# Side-chain swaps in a minibinder against the GAIN-B domain of adhesion receptor G6

The target is the GAIN-B domain of human adhesion G-protein coupled receptor G6. The site spans several strands, including those at the domain's N-terminus, and nearby loops. The binder has 63 residues and three helices.

Target sequence: SHVNITTRNLALSVSSLLPGTNAISNFSIGLPSNNESYFQMDFESGQVDPLASVILPPNLLENLSPEDSVLVRRAQFTFFNKTGLFQDVGPQRKTLVSYVMACSIGNITIQNLKDPVQIKIKHTRTQEVHHPICAFWDLNKNKSFGGWNTSGCVAHRDSDASETVCLCNHFTHFGVLMDLPRSA

Starting binder sequence: SEEEERKRLKRLSKKAANLFGMTDEEEKFIKNLIMGADEILENPKLTEDQKLKARKKLFAAFE

Backbone model:
Amino acid sequence: SHVNITTRNLALSVSSLLPGTNAISNFSIGLPSNNESYFQMDFESGQVDPLASVILPPNLLENLSPEDSVLVRRAQFTFFNKTGLFQDVGPQRKTLVSYVMACSIGNITIQNLKDPVQIKIKHTRTQEVHHPICAFWDLNKNKSFGGWNTSGCVAHRDSDASETVCLCNHFTHFGVLMDLPRSA
Amino acid sequence: SEEEERKRLKRLSKKAANLFGMTDEEEKFIKNLIMGADEILENPKLTEDQKLKARKKLFAAFE
């Protein structure tokens, strides 16, 4: 079962999980077909042109420690339509050029995945994005104000001018960066 | 209206908590995430320092 909560700024989906059963394999979010919600969430691969989607790796839950296995009760997917929360205050010359998509399982840390999670995220700028860089929002950077970190993520070759496919070995908040030329 | 939206968000947060057996703390987290994100993103009266502090508090709840 799922509970979906949306505003004009974000979408949150919470789904129950049962140990030892098929995990949720897909999640996507797109524009709604009617005006009763801000976003449409789908757990089948049925949306034609989603704003973001996540494909979870197979056997995600099979290698959990006994401690983590008792914490697996729900999955959470969060999509951020506005990216103002993810403004990196650190010294860097990369800019966020996409929406932000996040996923988590219970209260456990998922990292060092053998099979990566696949996250497809539309860009937020009209100009073509060249050489996209997949990254995650590192909550501990910049004295815990947060910042972008590229570790464990790579951009897939199937990325194009309007969206990037990221392959990441952990579950965090994901976005796409682009190097900007030095301004005058 | 903002009041109707606030009531809707409270109702949906409660529905999630009941359906998934969430504690009062977990339900409060969902509500605070949604309302806190909207406050940071929508309130033009927040200074940049106020936004950074509110954002840090919001992100701490993700841990």

All structures and binding effects described here come from computation rather than experiment. Each mutant is made from, and compared with, the best design so far.

1. Swapping Asp38 to Gln and Glu42 to Ser in helix 2 leaves predicted binding about the same. Gln38 keeps the hydrogen bonds to target Thr7 and Asn9. Ser42 still bonds to target Asn9 but loses the salt bridges to Arg8 and Lys82, so neutral polar groups appear tolerable here. The starting design stays.

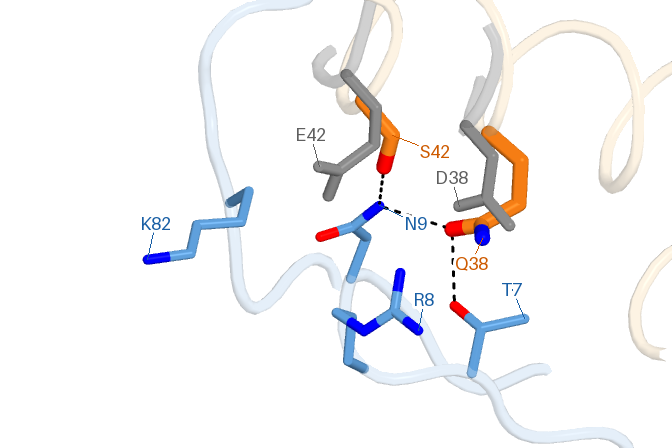
Asp38 to Gln and Glu42 to Ser near target Thr7, Arg8, Asn9 and Lys82, with old side chains gray, new ones orange and target residues blue. The close-ups each come from a single predicted structure, whose polar contacts are dashed; the text follows the consensus of the predictions, so the two can differ.

2. With Leu19 to Lys in helix 1 and Ile30 to Met in helix 2, the mutant is predicted to bind better. Residue 19 only grazes the target's N-terminus in either form, and Met30 rests on target Leu12 as isoleucine does. Binder Glu42 loses its salt bridge to target Lys82. These contacts do not explain the gain. Both swaps are kept.

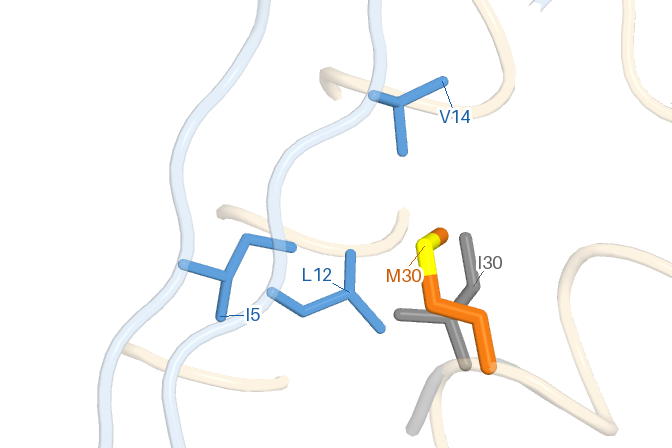
Ile30 to Met near target Ile5, Leu12 and Val14.

3. Leu9 to Ala in helix 1 and Lys53 to Tyr in helix 3 give a mutant predicted to bind worse. Alanine loses leucine's contact with target Thr7, and binder Arg8 loses its hydrogen bond to the backbone of target Thr6. Tyr53 gains contact with target Phe145, perhaps too little to offset a looser helix 1. Neither swap is retained.

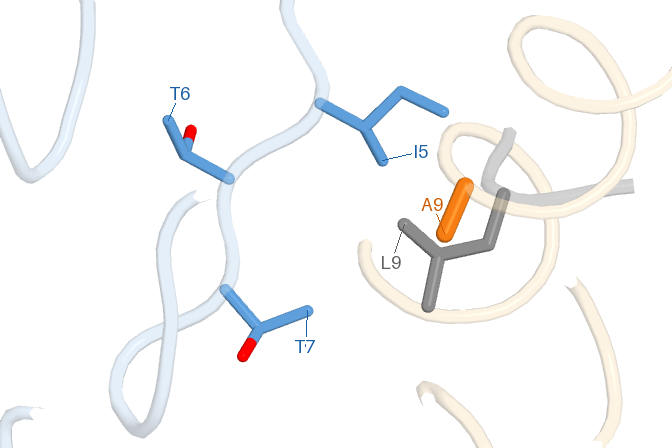
Leu9 to Ala beside target Ile5, Thr6 and Thr7.

4. The mutant carrying Glu42 to Asp in helix 2 and Glu63 to Pro at the C-terminus is predicted to bind better. The shorter acid keeps its links to target Arg8 and Asn9 and restores the salt bridge to Lys82. Pro63 brushes target Asn107, whereas glutamate has no stable partner. Better charge pairing may contribute, though neither swap is tested alone. Both carry forward.

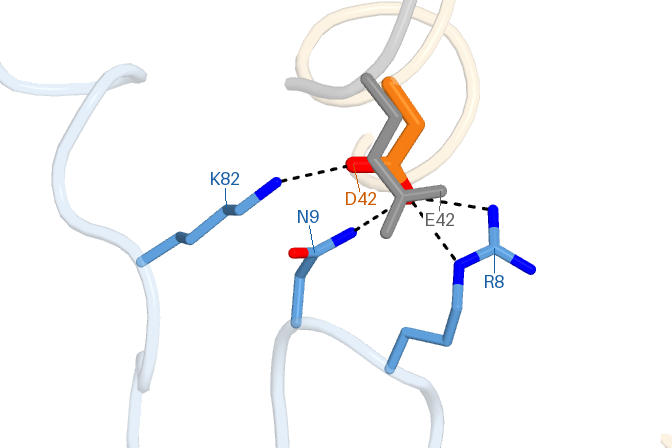
Glu42 to Asp with target Arg8, Asn9 and Lys82.

5. Changing Phe20 to Lys in helix 1 and Leu41 to Phe in helix 2 makes predicted binding far worse. Phe20 lies against target His2, Val3, Val14, Ser15, Ser16 and Arg74, and lysine gives up this packing. Phe41 adds contacts with target Leu10, Phe80 and Lys82, but the binder shifts and helix 1 loses its hold on target Ile5 through Thr7. A lost aromatic anchor, added bulk at 41, or both could be responsible. The swaps are dropped.

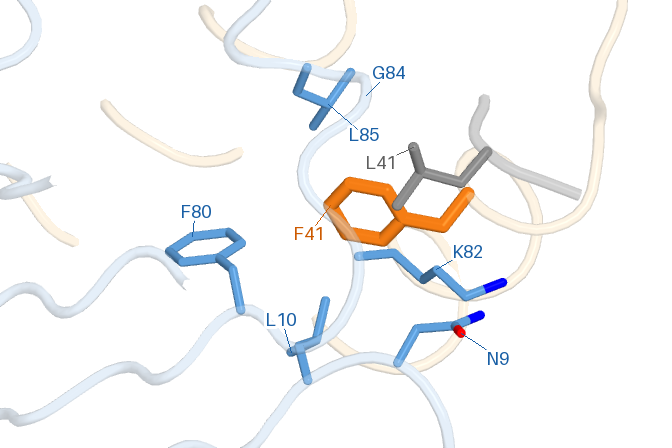
Leu41 to Phe among target Asn9, Leu10, Phe80, Lys82 and Leu85.

6. Asp38 to Asn and Leu41 to Val, both in helix 2, make little difference to predicted binding. Asn38 keeps the hydrogen bond to target Asn9 but not to Thr7. Val41 stays against target Gly84 and Leu85 and trades Asn9 for Lys82, suggesting that a smaller aliphatic group can serve. The best design so far is unchanged.

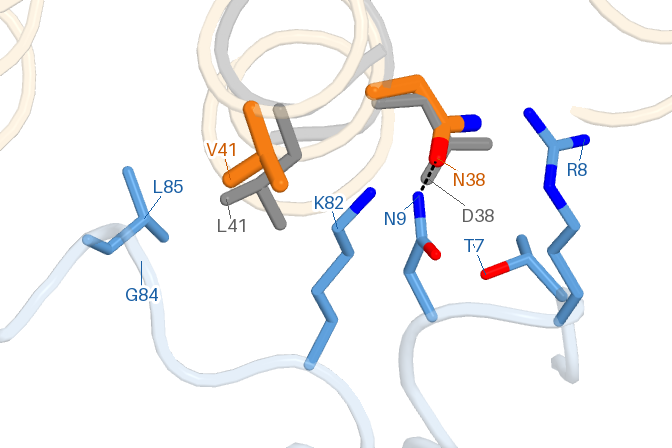
Leu41 to Val and Asp38 to Asn near target Thr7, Asn9, Lys82 and Leu85.

7. With Leu9 to Val in helix 1 and Ala37 to Val in helix 2, the design is predicted to bind better. Residue 9 moves its contact from target Thr7 to Ile5, and Val37 meets target Leu85, which alanine scarcely reaches. Binder Glu5 now contacts target Thr7 and hydrogen-bonds to Tyr38. A closer hydrophobic fit from either valine is plausible, and both are kept.

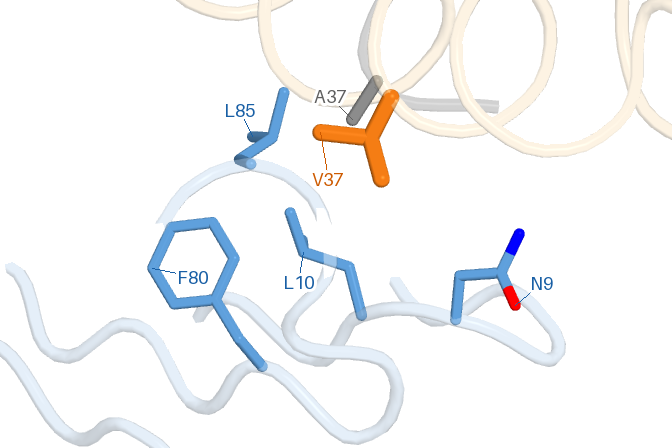
Ala37 to Val near target Asn9, Leu10, Phe80 and Leu85.

8. Glu5 to Tyr in helix 1 and Lys56 to Asp in helix 3 yield a mutant predicted to bind far worse. Tyr5 still touches target Thr7 but loses the salt bridge to Arg8 and the hydrogen bond to Tyr38. Asp56 loses lysine's bond to the backbone of target Lys143 and most contact with Ser144 and Phe145. Polar links disappear at two separate places, and either loss may matter. Both swaps are discarded.

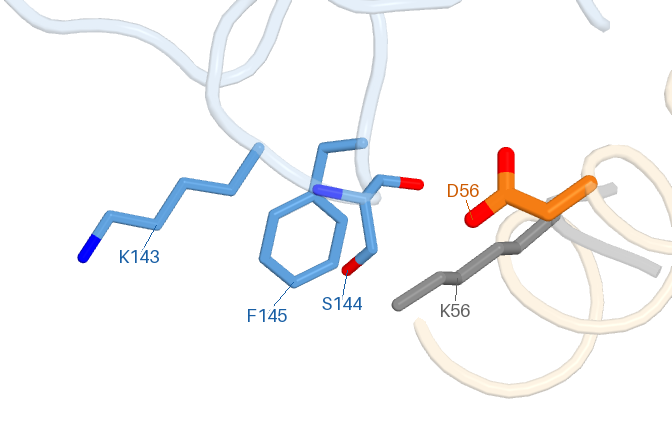
Lys56 to Asp beside target Lys143, Ser144 and Phe145.

9. Swapping Met22 to Phe in the loop after helix 1 and Phe62 to Tyr in the tail leaves predicted binding essentially level. Phe22 keeps contact with target Arg74 and adds Val14. Tyr62 remains on target Leu139 and His173 and adds a hydrogen bond to the histidine. Losses elsewhere, including the bond from binder Glu26 to target Asn107, may cancel these gains. Neither swap carries forward.

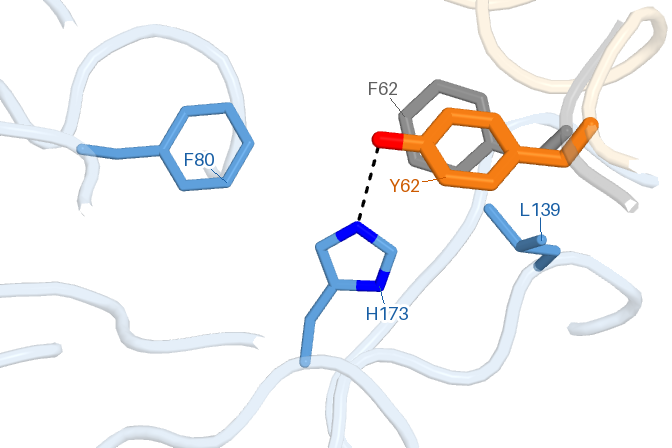
Phe62 to Tyr near target Phe80, Leu139 and His173.

10. The mutant with Val9 to Leu and Leu12 to Trp, both in helix 1, is predicted to bind worse. Leu9 regains target Thr7. Trp12 extends beyond target Ile5 to Val3, Asn4 and Leu12, and bonds to the Asn4 backbone. However, binder Glu5 loses target Thr7 and Tyr38, and binder Ala16 loses target Val3. The larger side chains may displace their neighbours, and neither is kept.

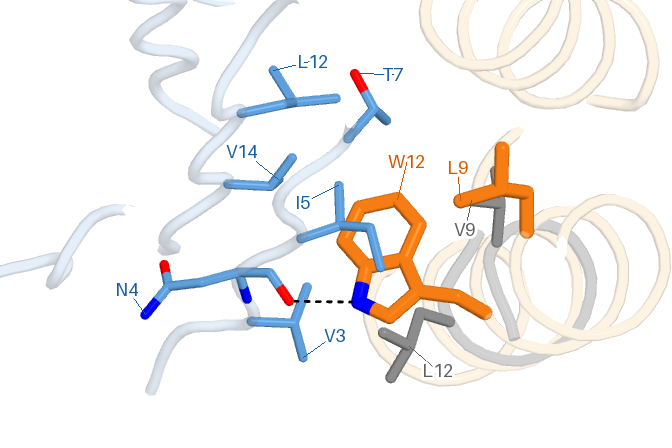
Leu12 to Trp and Val9 to Leu against target Val3, Asn4, Ile5, Thr7 and Leu12.

11. Glu5 to Met in helix 1, paired with Arg55 to Asn in helix 3, worsens predicted binding. Met5 keeps contact with target Thr7 but loses the polar links to Arg8 and Tyr38. Asn55 preserves arginine's packing and backbone hydrogen bond at target Leu85. Together with mutant 8, this suggests that the acid at position 5 matters, although neither mutant isolates it. The best design so far stands.

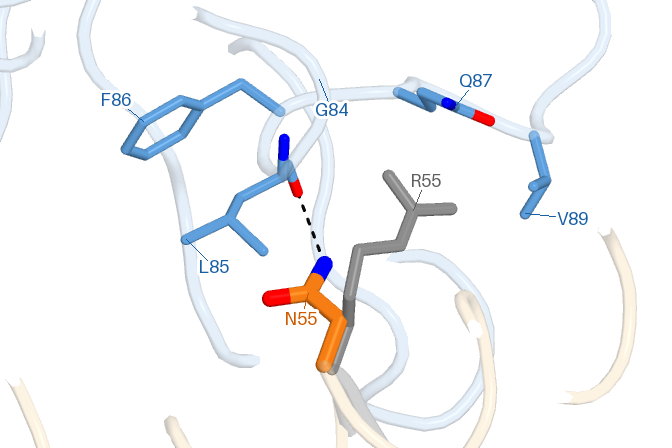
Arg55 to Asn beside target Gly84, Leu85, Phe86 and Gln87.

12. With Met30 to Leu in helix 2 and Phe62 to Tyr in the tail, the mutant is predicted to bind about as well. Leu30 holds target Leu12 but loses Ile5, while Tyr62 again hydrogen-bonds to target His173. As in mutant 9, the added hydroxyl brings no evident net benefit. The swaps are not retained.

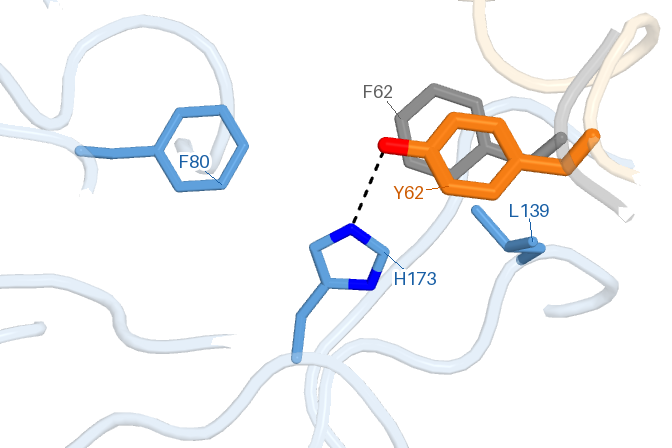
Phe62 to Tyr with target Phe80, Leu139 and His173.

13. Phe20 to Val in helix 1 and Leu33 to Trp in helix 2 give a design predicted to bind worse. Val20 keeps target Val3, Val14 and Arg74 but no longer reaches His2, Ser15 or Ser16. Trp33 settles on target Phe80, which leucine only skims. The loss fits a need for a broad ring at position 20, as in mutant 5, though tryptophan's bulk could also contribute. Both are dropped.

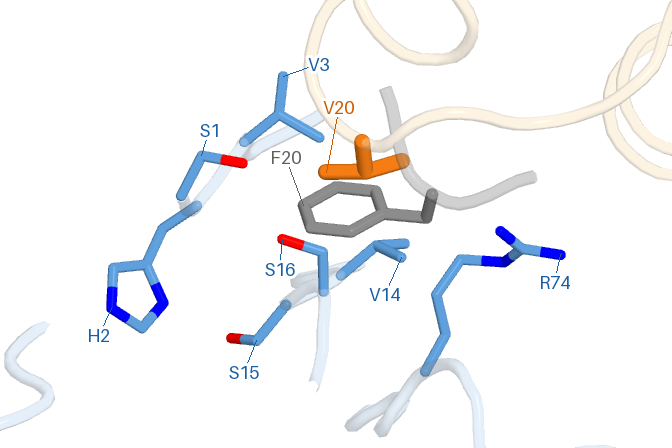
Phe20 to Val among target His2, Val3, Val14, Ser15, Ser16 and Arg74.

14. After swapping Glu26 to Thr in helix 2 and Phe59 to Ile in helix 3, predicted binding is worse. Threonine loses the salt bridge to target Arg74 and the hydrogen bond to Asn107. Ile59 stays on target Leu85, Phe86 and Leu139 but exchanges Trp137 for His173. Either the missing charge or the missing ring could account for the decline. Neither swap is kept.

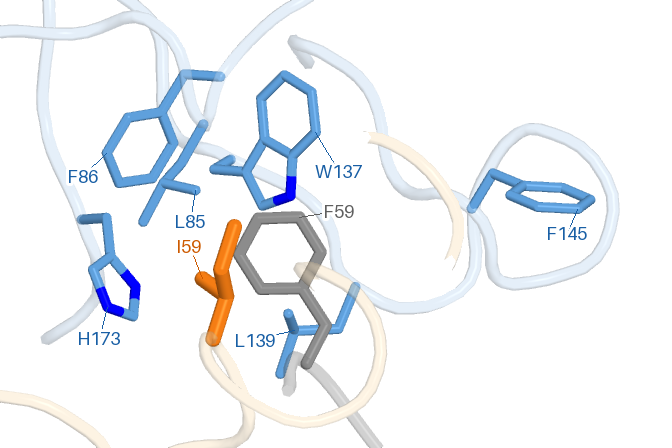
Phe59 to Ile among target Leu85, Phe86, Trp137, Leu139 and His173.

15. The mutant combining Asn18 to Lys in helix 1 with Leu33 to Phe in helix 2 is predicted to bind better. Residue 18 has no lasting target contact in either form. Phe33 turns a glancing touch on target Phe80 into steady packing. Binder Ile34 also gains target Leu10, and binder Asp38 forms a salt bridge with target Arg8. Aromatic packing is a likely contributor, though an effect of Lys18 is not excluded. Both swaps are kept.

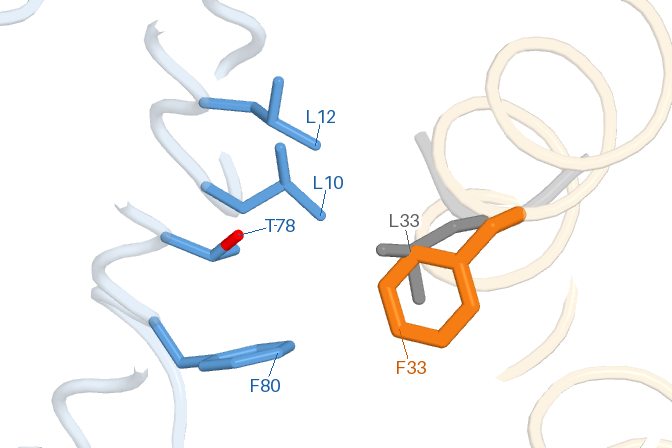
Leu33 to Phe near target Leu10, Leu12, Thr78 and Phe80.

The best design overall is mutant 15, which is predicted to bind far better than the start and has a confidently modelled interface. It carries Leu9 to Val, Asn18 to Lys, Leu19 to Lys, Ile30 to Met, Leu33 to Phe, Ala37 to Val, Glu42 to Asp and Glu63 to Pro.

Final binder sequence: SEEEERKRVKRLSKKAAKKFGMTDEEEKFMKNFIMGVDEILDNPKLTEDQKLKARKKLFAAFP

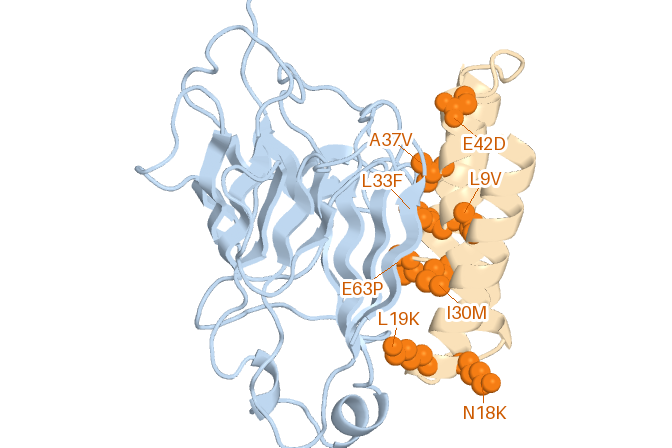
The final complex, with the target pale blue, the binder pale orange and side chains that differ from the start as orange spheres.

Because the swaps come in pairs, preferences at single positions are inferences. The predictions favor a hydrophobic binder face, with Phe20 across the target's N-terminal strands, Phe33 on target Phe80, and Phe59 by target Leu85, Phe86 and Leu139. Moderately sized nonpolar side chains fill in at binder positions 9, 12, 30, 37 and 41.

Around this face, the predictions favor acids at binder positions 5 and 26, opposite target Arg8 and Arg74, and Lys56 reaching the backbone of target Lys143. Binder positions 38 and 42 suit hydrogen-bonding groups facing target Asn9, with aspartate at both in the best design. Changes to avoid are those seen in mutants predicted to bind worse: removing the rings at 20 or 59, neutralizing 5 or 26, reversing the charge at 56, trimming 9 to alanine, and placing bulky aromatics at 12 or 41.